# Redesigning an antibody Fv against ribosomal protein bS16

The target was the bacterial small ribosomal subunit protein bS16.

Target sequence: MLRIRLQRFGTKNEPTYRLVVAEQHIRRDGRFVEVLGHYNPSARGKATPLVINVERVDHWIKLGAQPSDTAKSLVKRARATIKA

Starting Fv, with VH and VL each numbered sequentially: VH: QVQLTESGPGLVAPSQSLSITCTVSGFSLTSYNVHWVRQPPGKGLEWLVVIYLVGTTEYNSALKSRLSISKDNSKSQVFLKMNSLQTDDTAMYYCARTFETFYWGQGTTLTVSS VL: DIELTQSPATLSVTPGDSVSLSCRASQSVSDFLHWYQQKSHESPRLLIKYASELESGIPSRFSGSGSGTDFTLSINSVETEDFGMYFCQQSYSSEWTFGGGTKLEIK

Predicted structure:
Amino acid sequence: MLRIRLQRFGTKNEPTYRLVVAEQHIRRDGRFVEVLGHYNPSARGKATPLVINVERVDHWIKLGAQPSDTAKSLVKRARATIKA
Amino acid sequence: QVQLTESGPGLVAPSQSLSITCTVSGFSLTSYNVHWVRQPPGKGLEWLVVIYLVGTTEYNSALKSRLSISKDNSKSQVFLKMNSLQTDDTAMYYCARTFETFYWGQGTTLTVSS
Amino acid sequence: DIELTQSPATLSVTPGDSVSLSCRASQSVSDFLHWYQQKSHESPRLLIKYASELESGIPSRFSGSGSGTDFTLSINSVETEDFGMYFCQQSYSSEWTFGGGTKLEIK
């Protein structure tokens, strides 16, 4: 089963994340099928905290990928930004 | 030892069909996506197709009507088929595994000539 | 289809020079832009992924910058092994596209 979830990277003091499609059995920091976006919760000033390719998210959901609760929330934020 | 090795016919006449095989070792096709990319002599790279680890596929829209990709996970082989070959299909054809580290095959040359 | 335009087509330099190669996308690709090196008769080699992330095993004299439509690959103090072709590639779309390349050659 494919999952849409966050993969952590960046530094311990300033973690950043990729939104990824990965197999359910793969560890959180392991292999992934596709990178769907980037999330920097510590972004300040001009830096953009959230970038998601919502069309690719929709593609994988149609194929049965299950987003995590955090992924759902971030995708919802990204859709709202595009619509505004 | 991750390896990808392309094998194909080398020389094909126009209007015929091509079949190229990518044989992989050192990893499972159920765990990695495989792409096909070609490069005409002295020119840039053109992406053709991907087969995902789960078996779904996506194609270059300009070539989709002439391309198909499949794989046999148990034989560690990925197959590229291209119909209606023309002389401008002459190129080096690569398969590549993409994930944390990109591994490319050495390529196989296809010449389309009468 | 997302077009990537690289400039210049050819860049002639002396070893030790610092250079910048440009890649411009016909529409935003966010940071889903990658850089490859290809030497004569070799397969492509990934240098930079996601605009600015240096691939493991690549010398630190290579760096990438940019986002959206404008991207730059920089080589600080070119070495003789760096001569060859350089391509950008976008993965924002499932249909990958590559730039036409920049040839880095010895002056």

Every structure and binding outcome described here was predicted by computer, and none was measured.

1. VH T30→I/V54→L reduced predicted binding relative to the starting design, which remained the reference. VH T30 had only grazed target E23, while VH V54, in CDR-H2, had rested against target L2. The variant could not be placed reliably on the target, so there were no new contacts to show whether either larger, greasier side chain had crowded its neighbours.

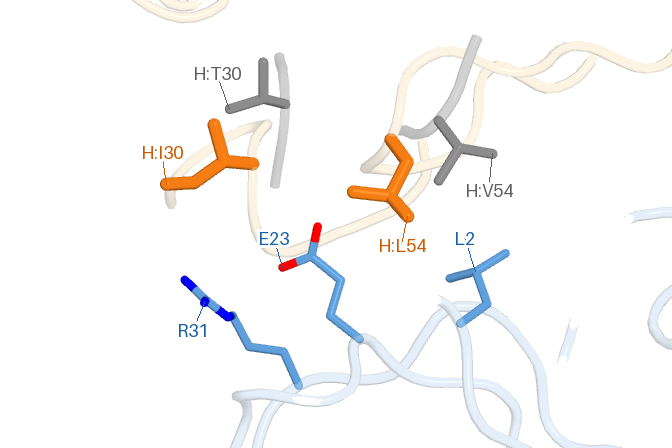
VH T30→I/V54→L near target L2, E23 and R31, with old side chains in gray, new ones in orange and target residues in blue. Dashes in these pictures mark polar contacts in a single prediction; the text counts only contacts that most of the models share.

2. With VL Y50→F/Y92→L, computed binding went down, and the pair was discarded. VL Y50 had lain against target R18, V35 and H38, and VL Y92 had touched target N53 while hydrogen-bonding to it through its own backbone. The changes removed a hydroxyl from one tyrosine and the whole ring from the other, but no dependable complex emerged to show which loss mattered.

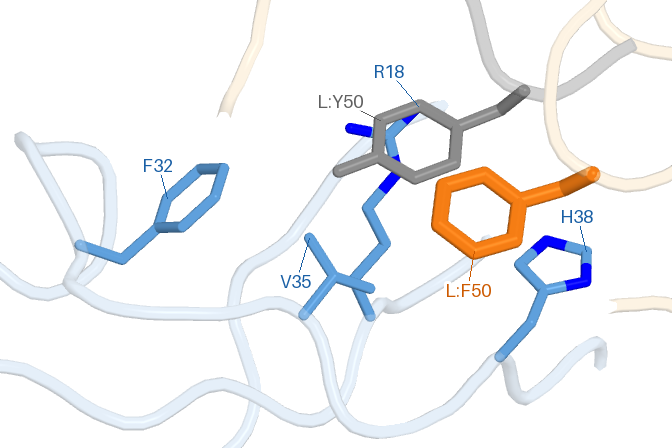
VL Y50→F beside target R18, F32, V35 and H38.

3. VH V54→P with VL S91→R improved the modelled interface and became the reference. The new residues' own contacts did little to explain this: the proline only skimmed target L2, E23 and V33, and the arginine, like the serine before it, had no stable partner on the target. Elsewhere, VH E100 gained a salt bridge to target R18, so the benefit may have been indirect. There were apparent costs too. VL D31 lost its hydrogen bond to target H38, VL F32 left target V35, and like charges drew together, VH E58 near target E34 and VL K49 near target R18.

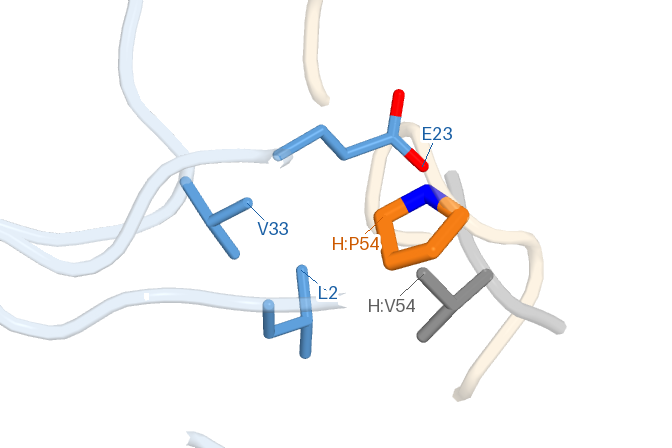
VH V54→P with target L2, E23 and V33.

4. VH L53→G with VL F32→A was predicted to be severely damaging and was not kept. VH L53 had covered target E23 and V33, and the VL F32 ring had met target L36 and H38. Trimming both probably removed useful nonpolar surface from each chain, although the variant's position on the target was too uncertain to confirm it.

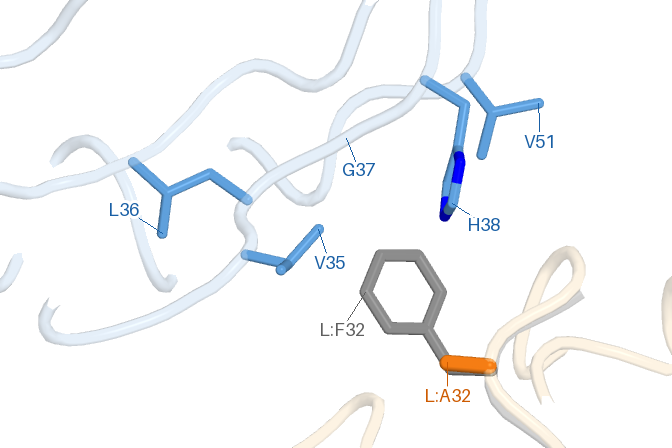
VL F32→A, laid onto the earlier design's pose, with target V35, L36, G37, H38 and V51.

5. VH L53→F with VL Y50→W/Y92→Q left predicted binding essentially unchanged, so the reference stood. VH F53 kept the leucine's contacts with target E23 and V33 and also reached target L2, while VL W50 sat against target V35 and H38 as the tyrosine had. VL Q92 gave up the packing against target N53 but preserved the backbone hydrogen bond, which needs no aromatic ring. VL F32 also picked up target V51. Small gains and losses may have cancelled.

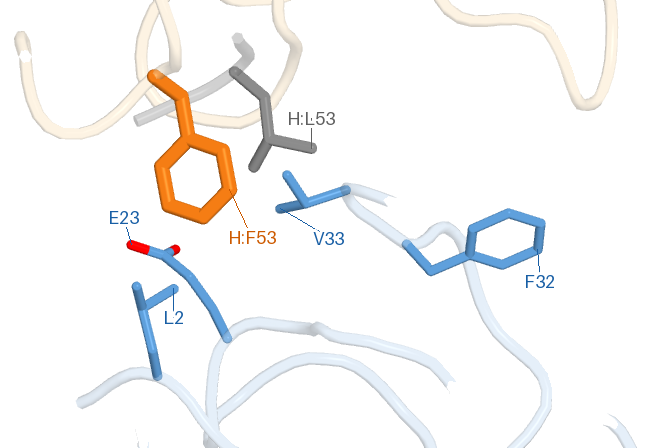
VH L53→F among target L2, E23, F32 and V33.

6. Combining VH Y52→V with VL S30→G/D31→P decreased predicted affinity sharply, and all three were dropped. VH Y52 had pressed its ring against target V33 and W60 and hydrogen-bonded to target R56, a double role that valine cannot fill. The VL residues had made only glancing contact, both with target V51 and VL D31 also with target H38. That made the tyrosine the likelier loss, but no credible complex was obtained, and glycine and proline could also have reshaped CDR-L1.

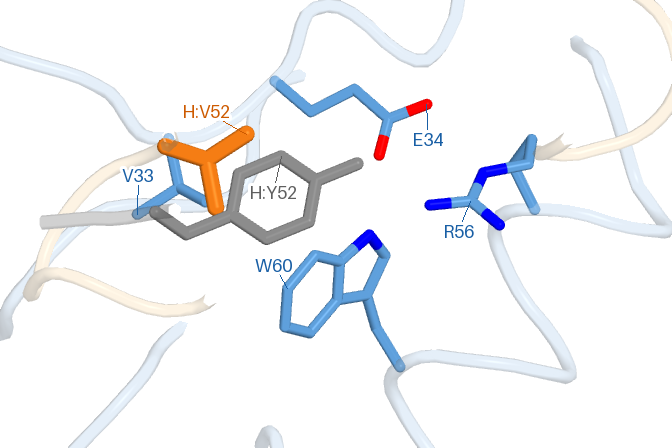
VH Y52→V with target V33, E34, R56 and W60.

7. Computed binding went up with VH S31→D and VL D31→R/W96→F, and all three were carried forward. VH S31 had simply leaned on target R31; aspartate kept that contact and added a salt bridge, a natural match for arginine. The neighbouring VH T30 backbone gained a hydrogen bond to the same residue. VL R31 settled against target V51, which its predecessor had only brushed, and VL F96 came just within reach of target R56, where tryptophan had made no lasting contact. VH E58 also met target H59. The new charge pair was a plausible contributor, though it was not tested alone.

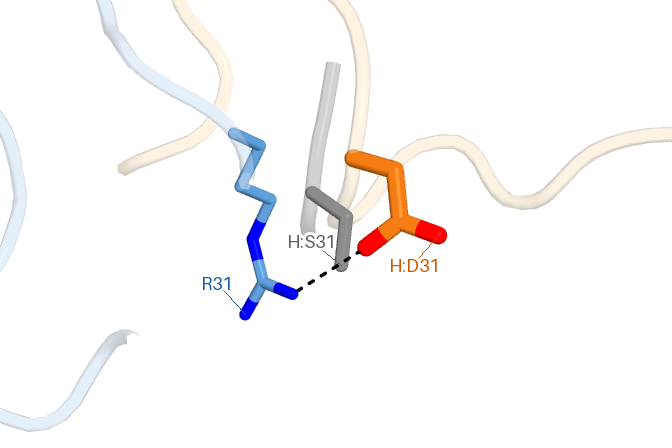
VH S31→D next to target R31.

8. VL Y50→W/Y92→K was predicted to be advantageous and gave the next reference. VL W50 retained the contacts with target V35 and H38. VL K92 kept the backbone hydrogen bond to target N53 and exchanged the ring's packing for a salt bridge with target E55, on a helix. Around it, VL S93 hydrogen-bonded to target E55 and the VL R91 backbone to target N53. VL F32 traded target L36 for I52, and VH L53 eased away from target E23. The same tryptophan had appeared in the neutral trial 5, which suggests that lysine mattered more here, although the backgrounds differed.

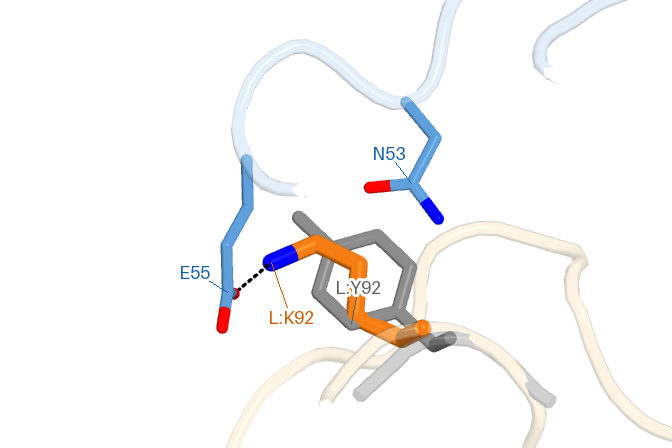
VL Y92→K beside target N53 and E55.

9. After VH Y52→E with VL S30→G, the modelled interface deteriorated badly, and the reference was retained. No trustworthy binding mode was found. VL S30 had scarcely reached target V51, whereas VH Y52 had engaged target V33, R56 and W60. Glutamate might in principle pair with the arginine, but it is a poor substitute for a ring beside valine and tryptophan. Since trial 6 also included VL S30→G, the glycine could not be cleared of blame.

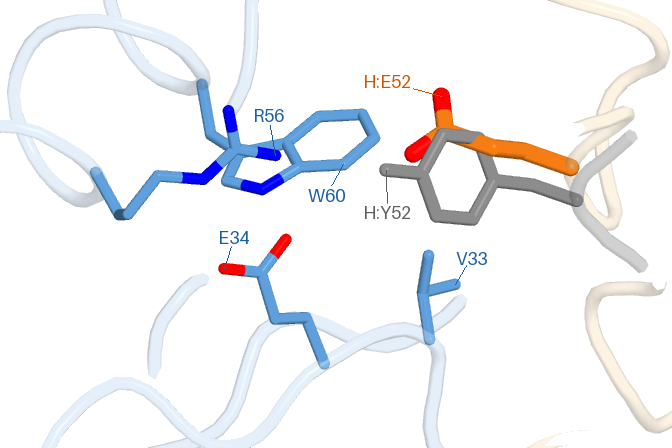
VH Y52→E, superimposed on the earlier design's pose, with target V33, E34, R56 and W60.

10. VH F99→Y/E100→N, both in CDR-H3, increased predicted affinity and joined the reference. VH F99 had contacted target F32. Tyrosine kept this, extended to target R31 and hydrogen-bonded to the target backbone at G30 and R31, as an added hydroxyl can beside an exposed loop. VH N100 surrendered the salt bridge to target R18 and only brushed target R18 and F32, while VH E58 slipped off target H59. That salt bridge thus seemed dispensable, at least alongside the tyrosine.

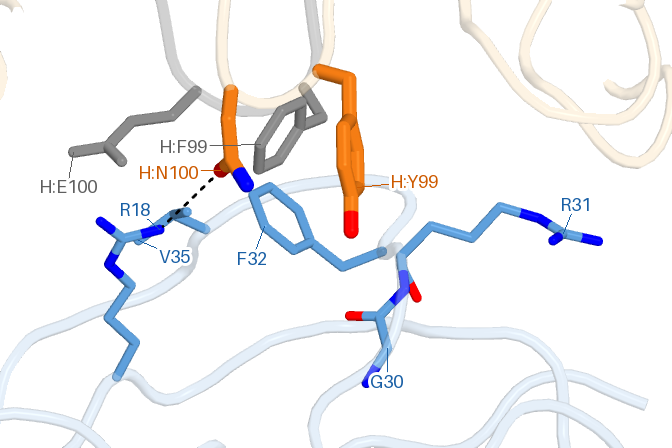
VH F99→Y/E100→N with target R18, G30, R31, F32 and V35.

11. Predicted binding was greatly reduced by VH L53→N/E58→N, and neither change was adopted. VH L53 had nestled against target R31 and V33, but the polar asparagine hardly reached the valine. VH N58 lacked the charge for the glutamate's salt bridge with target R56 and kept only faint contact. Although VL S94 gained a hydrogen bond to that arginine, VL F96 lost touch with it, and VL S93 lost its bond to target E55. Weakening both nonpolar and charged contacts in CDR-H2 probably explained the drop.

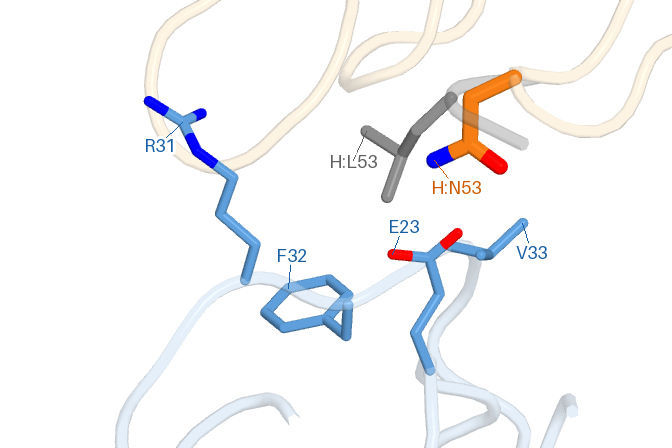
VH L53→N near target E23, R31, F32 and V33.

12. VH D31→E/N100→F sent computed binding down and was set aside. VH F100 made fuller contact with target R18 and F32 than asparagine had. VH E31 still lay against target R31 but no longer formed the salt bridge, despite carrying the same charge. VH P54 also lost target V33, while VH E58 regained target H59. Glutamate's extra carbon may have misplaced its carboxylate, at a cost that the new ring did not repay.

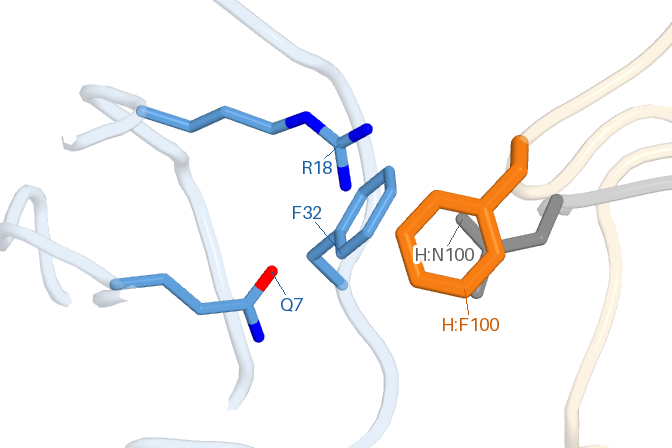
VH N100→F with target Q7, R18 and F32.

13. Pairing VH P54→G with VL R91→P caused a large decrease in predicted affinity, leaving the reference in place. By this stage VH P54 sat against target E23 and V33, and the VL R91 backbone hydrogen-bonded to target N53. Glycine loosens a backbone, whereas proline constrains it and removes its amide hydrogen, so either loop may have changed shape. The prediction did not settle on a complex that could test this idea.

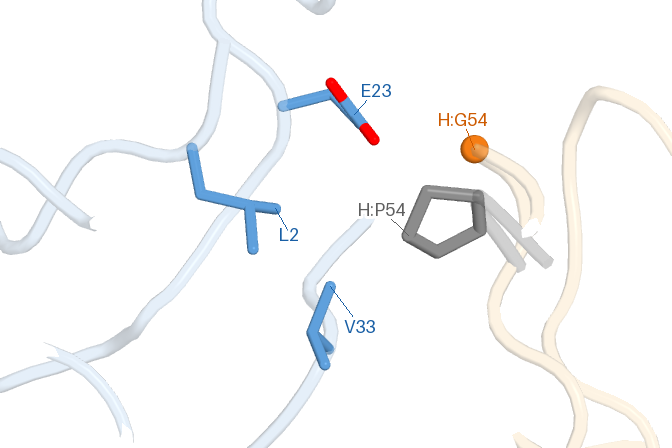
VH P54→G beside target L2, E23 and V33.

14. VH N33→Y with VL F96→Y was predicted to be highly damaging and went no further. VH N33 had hydrogen-bonded to the backbone of target V33, on a strand, and VL F96 had lain alongside target R56. A bulky tyrosine would struggle to reproduce the short amide's bond, which seems the likelier problem. With no reliable placement of the variant, however, the added hydroxyl at VL 96 also remained suspect.

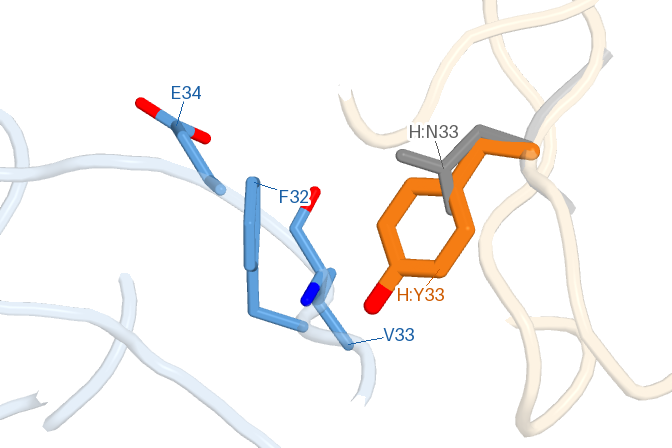
VH N33→Y, overlaid on the earlier design's pose, with target F32, V33 and E34.

15. With VH L53→E/P54→K and VL R31→E, computed binding fell steeply, and the set was rejected. VH E53 lost the leucine's contacts with target R31 and V33 and put a negative charge near target E23. VL W50 also lost target H38. Other features looked attractive: VH K54 formed a salt bridge with target E23, though it lacked the proline's contact with target V33, and VL E31 hydrogen-bonded to target H38 and met target V51 more fully. VH E58 reached target H59, and VH Y99 bonded to the backbone of target F32. Repulsion and lost nonpolar contact may have outweighed all these additions.

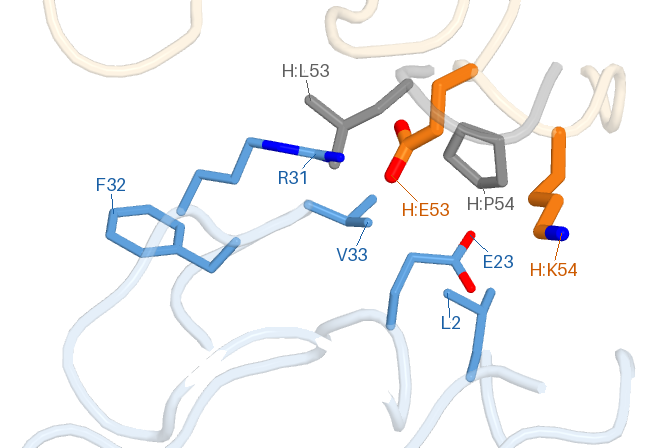
VH L53→E/P54→K among target L2, E23, R31, F32 and V33.

16. The modelled interface deteriorated markedly with VH E58→R and VL W50→Y, so neither was retained. VL W50 had covered target R18, V35 and H38, but tyrosine had served there in earlier references. The stronger suspect was the charge reversal, which replaced the salt-bridge partner of target R56 with another arginine. Repulsion remained an inference, because the variant had no well-defined position on the target.

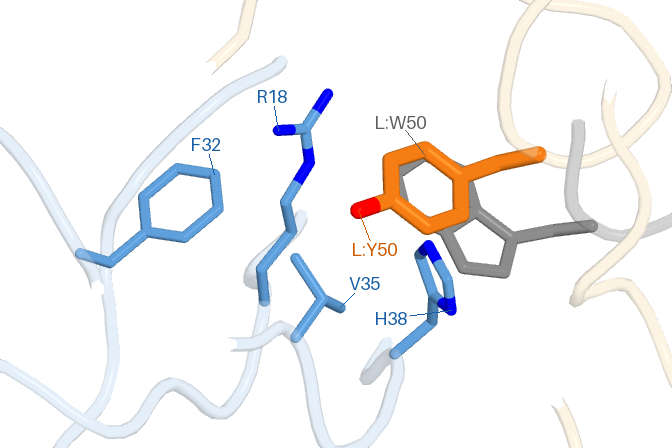
VL W50→Y near target R18, F32, V35 and H38.

17. VH L53→Y with VL W50→D improved predicted binding and became the reference. Where leucine had met target R31 and V33, VH Y53 spread across target E23, R31, F32 and V33 and hydrogen-bonded to the backbone of target E23. The phenylalanine in trial 5 had no hydroxyl to offer such a bond. VL D50 abandoned the tryptophan's broad contact, merely grazing target H38, but VL K49 was no longer close to the like-charged target R18. VH T56 also reached target W60, and VL R91 bonded to the backbone of target V35. Either change could have contributed.

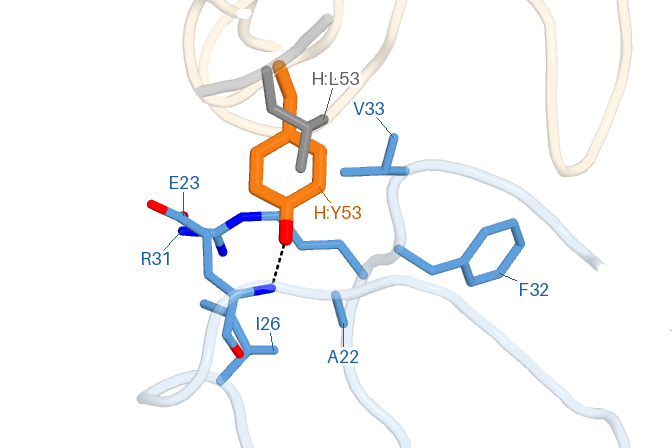
VH L53→Y with target A22, E23, I26, R31, F32 and V33.

18. VH Y53→I with VL S93→A lowered predicted affinity substantially and was not carried forward. Isoleucine held on to target V33 but lost the tyrosine's other contacts, including its bond to the target backbone. Alanine had no hydroxyl to maintain the serine's hydrogen bond with target E55. VH P54 also shifted from target E23 toward target L2, and VH T56 left target W60. Losses on both chains probably added up.

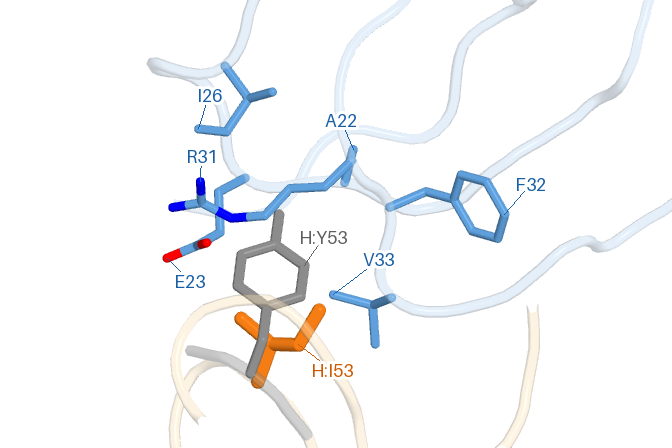
VH Y53→I with target A22, E23, I26, R31, F32 and V33.

The best design overall came from trial 17, with a confidently modelled interface and predicted binding far above that of the start. It carried VH S31→D/L53→Y/V54→P/F99→Y/E100→N and VL D31→R/Y50→D/S91→R/Y92→K/W96→F.

Final Fv: VH: QVQLTESGPGLVAPSQSLSITCTVSGFSLTDYNVHWVRQPPGKGLEWLVVIYYPGTTEYNSALKSRLSISKDNSKSQVFLKMNSLQTDDTAMYYCARTYNTFYWGQGTTLTVSS VL: DIELTQSPATLSVTPGDSVSLSCRASQSVSRFLHWYQQKSHESPRLLIKDASELESGIPSRFSGSGSGTDFTLSINSVETEDFGMYFCQQRKSSEFTFGGGTKLEIK

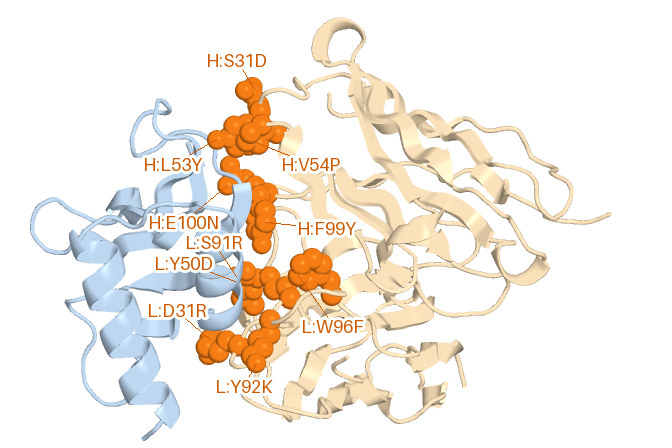
The whole final complex, with the target in pale blue, the binder in pale orange and side chains that differ from the start as orange spheres.

Because every trial combined changes, the preferences of bS16 at individual positions are inferences. Above all, the predictions favored aromatic side chains around target R31 to V35, ideally ones that could also hydrogen-bond. VH Y52 spanned target V33, R56 and W60, VH Y53 covered target E23 and R31 to V33, and VH Y99 ended up against target F32 and V35, without its earlier backbone bonds. They were supported by a short amide at VH 33, bonding to the target V33 backbone, and a proline at VH 54.

Around that centre, the predictions favored complementary charges: aspartate at VH 31 for target R31, glutamate at VH 58 for target R56, and lysine at VL 92 for target E55, helped by a hydroxyl at VL 93. A ring at VL 32 covered target V51 to N53, and the backbones of VL 91 and 92 held target N53. Neither a ring at VL 50 nor a salt bridge to target R18 was needed in the best design.

The models argued against shrinking VH Y52 or VL F32, enlarging VH N33, lengthening VH D31, removing or reversing the charge at VH 58, and putting a small or acidic residue at VH 53. Every variant that introduced glycine also fared poorly. New salt bridges and hydrogen bonds did not guarantee better predicted binding, especially when contact around target V33 was lost along the way.